Target, a HigB family toxin of a type II toxin-antitoxin system from Rhodospirillales: MRLLGTGVLTALIEREEKNNIRQGEALRGALKTWRLIVRTSMWKKTTEVQAQFGTADHVGNNRMVFNVCGNKYRLVVLFNYIVPVARVRFAGTHSEYDKIDAKTI

Starting binder, a 69-residue minibinder: DDEEEMDEEEELEEKVWEKNEKEFEAFTKEYKRLLKENAKKGKAKEIYKKAKQAFQEMFNKALAEEAQQ

Computed backbone of the complex, before any changes:
């Protein structure tokens, strides 16, 4: 799929690397793999995404939530299966995710 | 190297999505509504094909307009 909105991933990685270089490097590696899978996949529906990412959940308004580095980080991704395209709307810690409205971000 | 560079095409597409996000979301909602209304009549493939074509035309028009700026 075409992948857009990756600037929030870069910002999270850089912030986390400043806080803890080993955790930030783990996040960078995990997001590199996640981006590759998304860019090389042609998903047509939510269940195909979940087959690839078993912990991904649909949260409404074409948005899915992904877990990265176990439960430490969450991504909210807006999908359009017609184009197709995936747009990252949010990337942050679990506690930061609890403060946003995943259905509307 | 942790350097992340977006090429000019990717940056242009990001701008198109940001400027037209509500319109693209409204299109997607209309497509889902049509699928629900026609779910059992064997029309799903036809609706998908028409929606894909219409969206690609809308997106390509917006992309061309953005490229002229």
């Amino acid at each position: 799929m075409r992948l857009l909105g990756t600037g929030v991933l870069t910002a999270l990685i850089e912030r986390e690397e400043k806080n803890n270089i080993r955790q930030g490097e783990a996040l960078r590696g995990a997001l590199k793999t996640w981006r590759l899978i998304v860019r090389t996949s042609m998903w047509k529906k939510t269940t195909e995404v979940q087959a690839q990412f078993g912990t991904a959940d649909h949260v409404g308004n074409n948005r899915m939530v992904f877990n990265v580095c176990g439960n430490k980080y969450r991504l909210v991704v807006l999908f359009n299966y017609i184009v197709p395209v995936a747009r990252v709307r949010f990337a942050g810690t679990h506690s930061e995710y609890d403060k946003i409205d995943a259905k509307t971000i | 190297d942790d350097e992340e560079e977006m090429d000019e095409e990717e940056e242009l597409e990001e701008k198109v999505w940001e400027k037209n996000e509500k319109e693209f979301e409204a299109f997607t909602k209309e497509y889902k509504r049509l699928l629900k209304e026609n779910a059992k009549k064997g029309k799903a493939k036809e609706i998908y094909k028409k929606a894909k074509q219409a969206f690609q035309e809308m997106f390509n028009k917006a992309l061309a307009e953005e490229a002229q700026q």

The target site spanned strand residues (R2, L3, L4, N80, P84, V85, R87), loop residues (including G5, M42, K44 and Y81 to V83) and helical residues (including T6, R28, R35, L36 and R39). All structures and binding effects here were computed, and none was measured. Each round swapped binder residues in the working design, the best so far.

Round 1 tried E13→S + E25→W in the binder's first helix. The starting design had no reliable placement on the target, so neither glutamate had an assignable partner. The predicted effect was neutral, and the placement stayed uncertain.

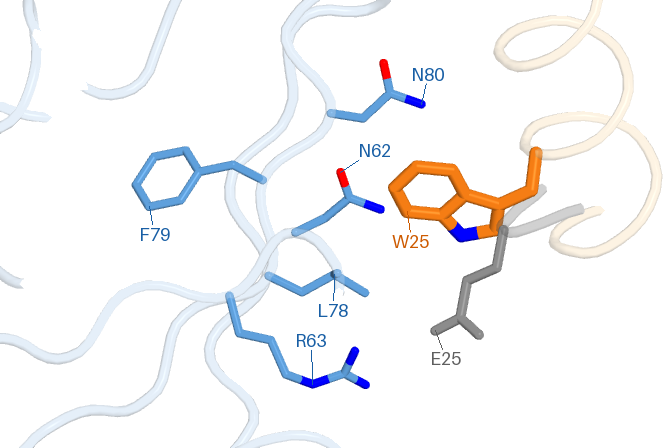
E25→W near target N62, R63 and L78 to N80, with the old side chain gray, the new one orange and target residues blue. Each close-up shows one of several predicted models, with close polar atoms joined by dashes; the text counts only contacts that most of the models share.

Round 2 made E4→M near the start of that helix, again with no known partner. The calculation showed no real preference. M4 found no lasting hold on the target, so its hydrophobic side chain probably added little.

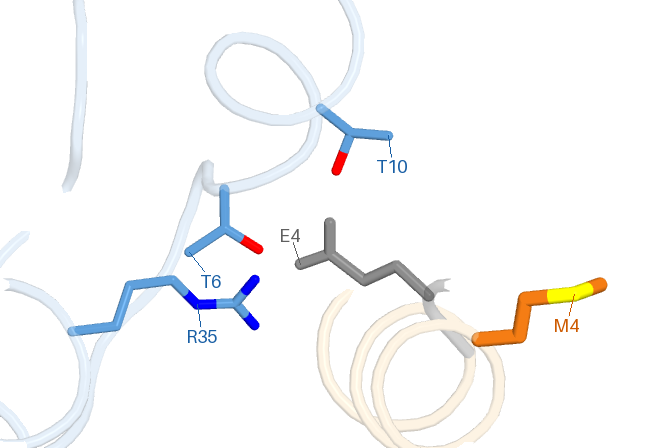
E4→M with target T6, T10 and R35.

Round 3 removed a charge with E13→Q, still with no established contacts to lose. The predicted effect was negligible. Q13 hydrogen-bonded to target R2 and lay against R2 and L4, but this brought no advantage, and the starting sequence stayed.

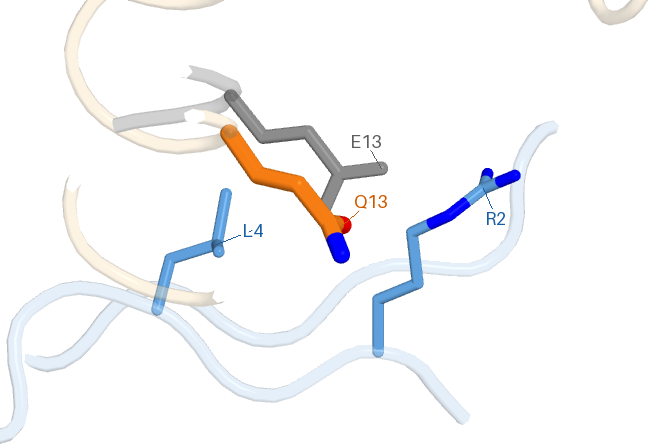
E13→Q with target R2 and L4.

Round 4 paired E21→P + K52→F, one swap in each helix, neither at a defined contact. The calculation disfavored the pair. No dependable placement emerged. Proline may have disturbed the first helix, though its effect was not separated from the phenylalanine's.

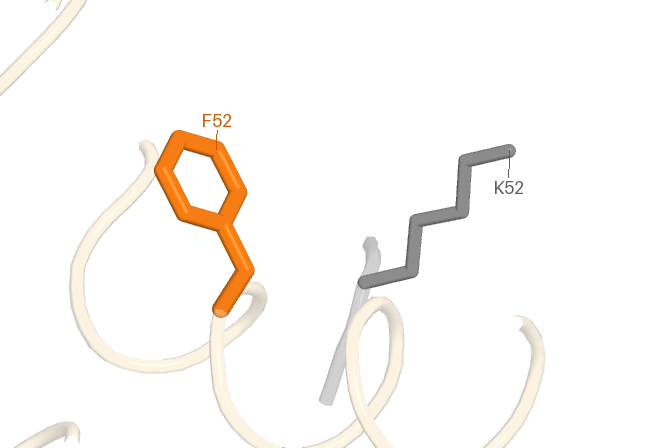
K52→F, with the old binder laid onto the new pose and no target residue close enough to draw.

Round 5 tested E14→P at another first-helix position without a known partner. The predicted effect was negative, and the placement remained unresolved. Proline lacks the backbone hydrogen that a helix uses for hydrogen bonding, which likely made it a poor fit.

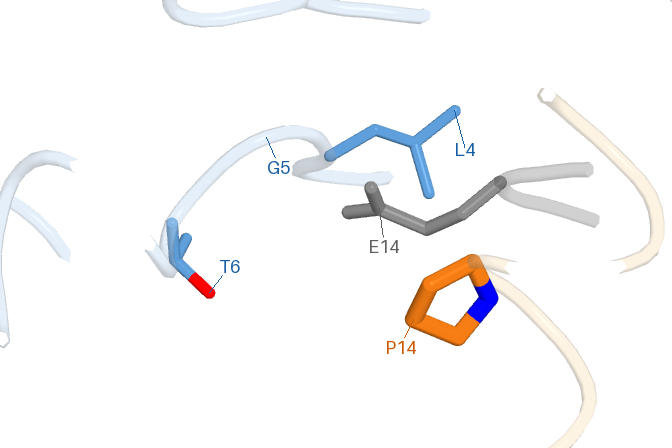
E14→P with target L4, G5 and T6.

Round 6 combined K45→D + K52→Q, replacing second-helix lysines that had no assignable contacts. The calculation strongly favored the pair, which became the working design and now had a defined position on the target. Q52 rested against target M42 and P84 and hydrogen-bonded to the Y81 backbone, while D45 only grazed target K44. Removing positive charge beside a basic surface may have eased repulsion, but neither swap could be credited alone.

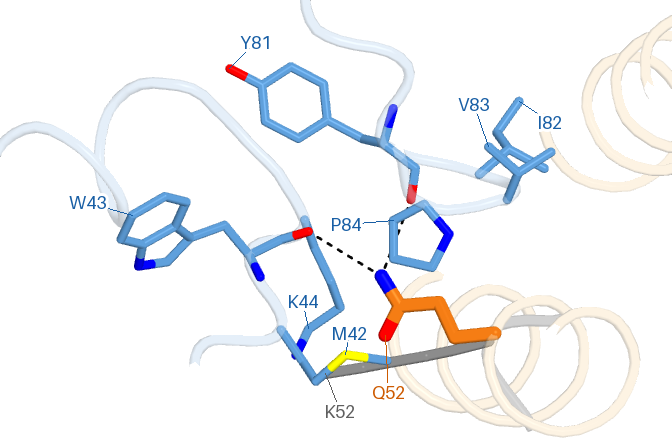
K52→Q with target M42 to K44 and Y81 to P84, the old binder laid onto the new pose.

Round 7 made M6→S in the first helix, where the methionine lay against target R35 and R39. The predicted effect was strongly negative. S6 hydrogen-bonded to R35, but the packing disappeared, as did that of binder E3 on target R28 and binder E10 on R39. Arginine has a long hydrocarbon stem, and serine was probably too short to cover it.

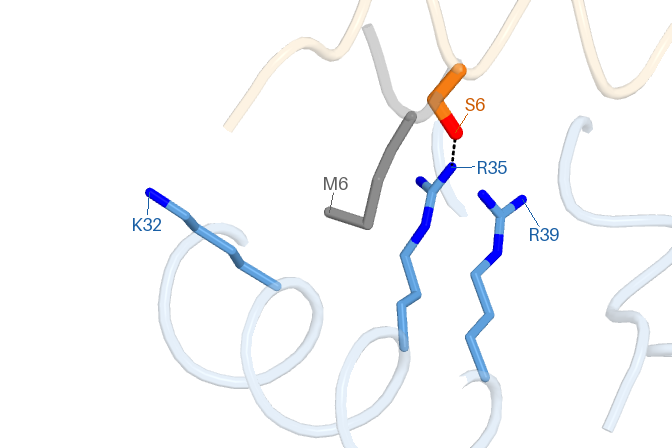
M6→S with target K32, R35 and R39.

Round 8 exchanged aromatics with W17→Y, at a first-helix residue resting on target L4 and V85. This swap was heavily disfavored by the calculation. Y17 kept both partners and added R87, and salt bridges formed elsewhere, yet binder M6 and D7 lost their hold on target R35, and binder E3 its packing on R28. The smaller ring may have seated the helix differently, although the local contacts did not explain so large a penalty.

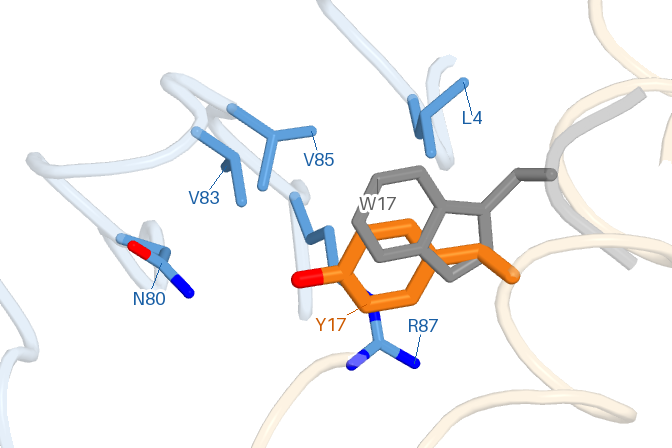
W17→Y with target L4, N80, V83, V85 and R87.

Round 9 introduced F59→D in the second helix, where the phenylalanine packed against target R2. The calculation came out firmly against it. D59 formed a salt bridge with R2, but binder Q56 lost its hydrogen bond to that arginine, and binder Q52 let go of target Y81 and P84. A ring covering the arginine apparently supported this helix better than an opposite charge.

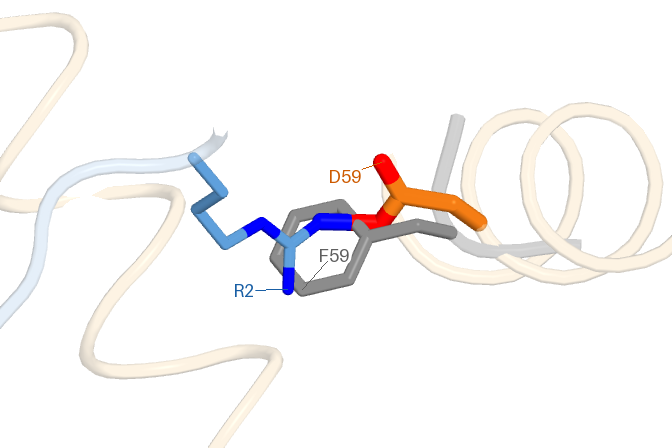
F59→D with target R2.

Round 10 tried E3→Y + F59→D. Binder E3 had packed on target R28 and formed salt bridges with R28 and R35, while F59 covered R2. The predicted effect was sharply negative, and the binder could no longer be placed reliably. D59 had already been costly alone, and giving up the charge pairs of E3 may have compounded the damage.

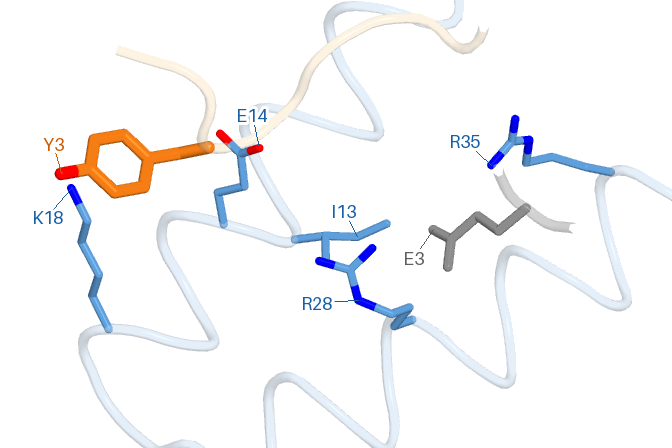
E3→Y with target I13, R28 and R35, the variant laid onto the earlier design's pose.

Round 11 made Q56→A, at a second-helix residue that hydrogen-bonded to target R2. The predicted effect was positive, and the swap joined the working design. A56 hardly reached R2. Binder D45 gained a salt bridge with target K44, while binder Q52 lost its bond to the Y81 backbone. Alanine suits helices and may have let this one settle better, though the contacts gave no clear explanation.

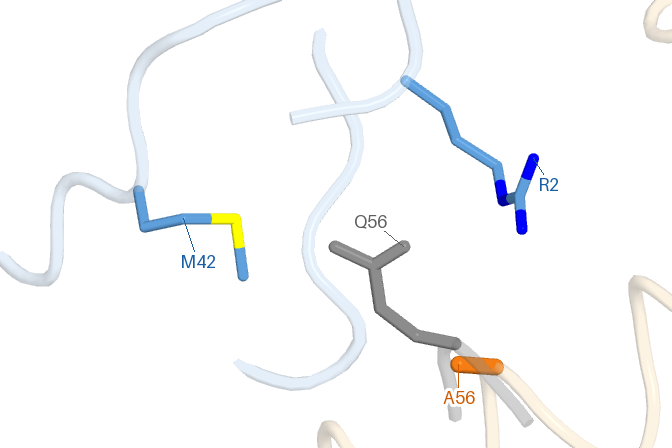
Q56→A with target R2 and M42.

Round 12 brought E14→T + E30→K to the first helix. Binder E14 hydrogen-bonded to the backbone of target G5 and formed a salt bridge with R87, whereas E30 had no lasting partner. The pair was favored by the calculation and carried forward. T14 kept the backbone bond without the salt bridge, and K30 stayed unengaged. Binder M6, E10 and W17 gained packing on target L36, L3 and V83 respectively, though E10 stopped packing on R39. The shorter threonine may have allowed a closer fit, but it was never tested without K30.

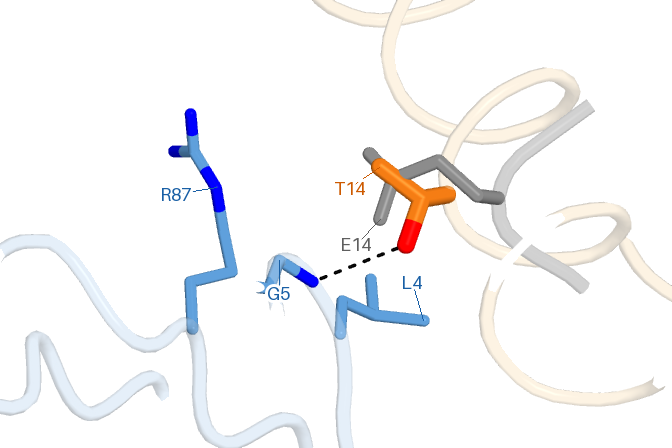
E14→T with target L4, G5 and R87.

Round 13 tested E13→N, where the glutamate now formed a salt bridge with target R2. The predicted effect was about nil, so the working design stood. N13 leaned on target L4 instead, and binder W17 lost its contact with V83. Together with the earlier serine and glutamine, this suggested that position 13 tolerated various polar residues.

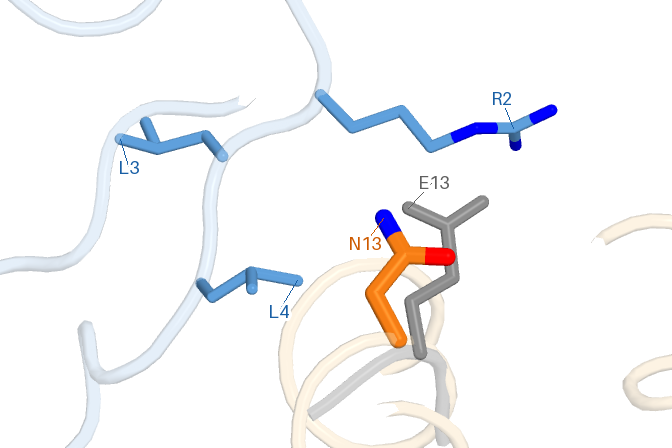
E13→N with target R2, L3 and L4.

Round 14 joined E3→N + T28→S in the first helix. Binder E3 packed and paired its charge with target R28, while binder T28 hydrogen-bonded to target N80 and touched I82. The calculation disfavored this combination. N3 merely brushed target R28, K32 and R35, and S28 kept the hydrogen bond but lost I82. Either the missing charge or the missing methyl group could have been responsible.

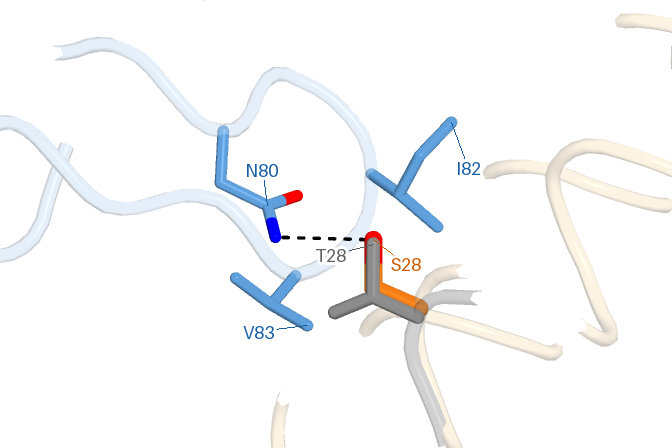
T28→S with target N80, I82 and V83.

Round 15 made M6→W, with the methionine now lying across target R35, L36 and R39. The predicted effect was negative. W6 packed only on R35, and binder D7 lost its salt bridge to that arginine while gaining a hydrogen bond to target T10. Since serine had also fared poorly, the position seemed to need methionine's flexible reach more than sheer bulk.

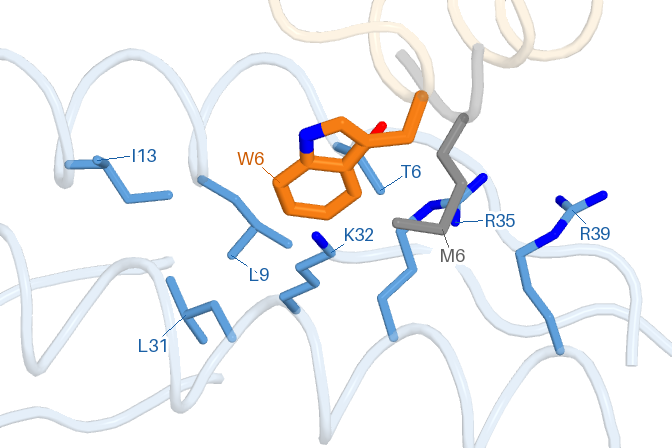
M6→W with target L31, K32, R35 and R39.

Round 16 tried E21→V, at a first-helix glutamate that formed a salt bridge with target R87. The swap was disfavored by the calculation. V21 made no lasting contact, and binder M6 and E10 slipped off target L36 and L3. Valine could not pair with the arginine and, like the proline tried here earlier, is less suited to a helix than glutamate.

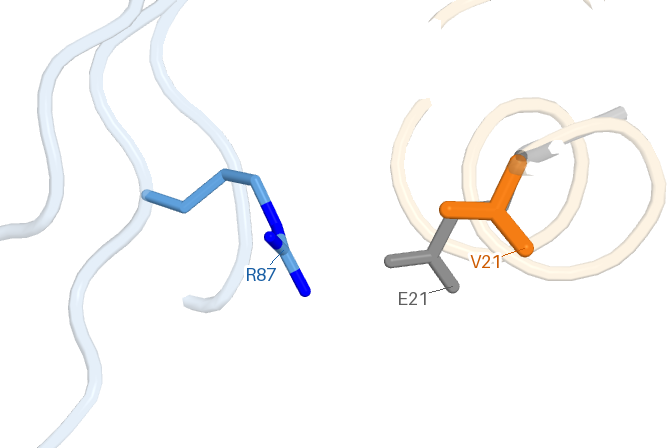
E21→V with target R87.

Round 17 combined E3→L + L35→F in the first helix. Binder E3 held its packing and salt bridge with target R28, while binder L35 only skimmed target I82. For this pair the predicted effect was negative. L3 of the binder packed on target R28 and K32 without a charge to pair, F35 found no steady partner, and binder Y48 lost its contact with I82. The lost salt bridge or crowding by the new ring could each explain the result.

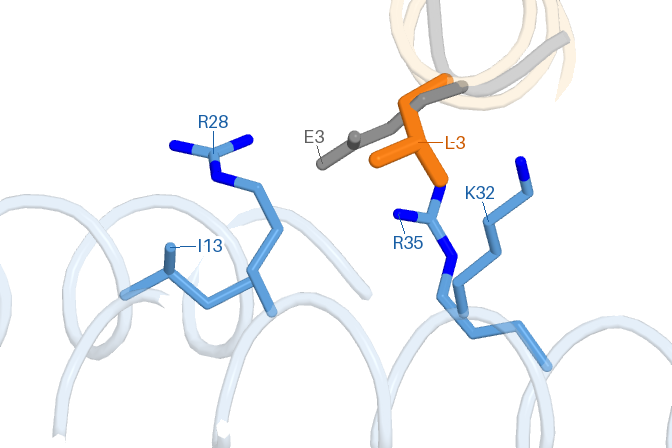
E3→L with target I13, R28, K32 and R35.

The best design carried E14→T + E30→K + K45→D + K52→Q + Q56→A. The calculation favored it strongly over the start and modelled its interface with confidence.

Final binder: DDEEEMDEEEELETKVWEKNEKEFEAFTKKYKRLLKENAKKGKADEIYKKAQQAFAEMFNKALAEEAQQ

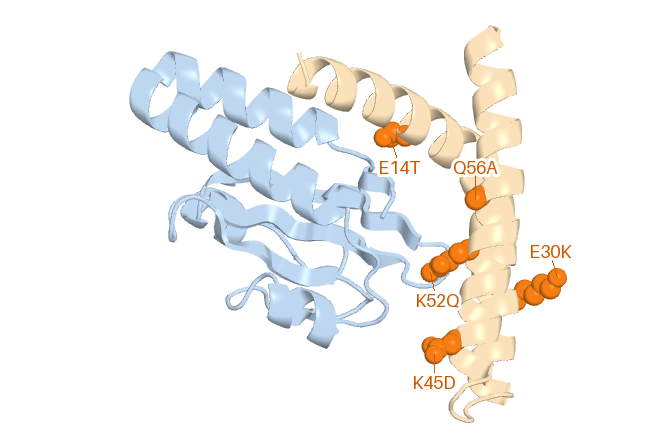
The final complex, with the target pale blue, the binder pale orange and side chains that differ from the start as orange spheres.

For this target, the predictions favored a binder that combined close packing with acidic partners for basic residues. The best-supported packing positions were binder M6, flexible and hydrophobic across target R35, L36 and R39; W17, a large ring over target L4, V83, V85 and R87; and F59, a ring against target R2. Binder F27, Y31, Y48 and F55 added aromatic cover on target I82 and V83, though they were never varied.

Around this packing, the predictions favored glutamate at binder position 21 for target R87 and, less certainly, at position 3 for target R28, while binder D7, E9 and E10 paired with target R35 and R39. They also favored small residues at binder positions 14 (threonine, bonded to the target G5 backbone) and 56 (alanine), and aspartate at 45 with glutamine at 52 in place of lysines near target K44 and P84. Of these, only the alanine was tested alone. The choices to avoid were proline in the first helix, a much smaller or bulkier residue at 6, a smaller ring at 17, and trading the packing at 6 or 59 for a hydrogen bond or salt bridge.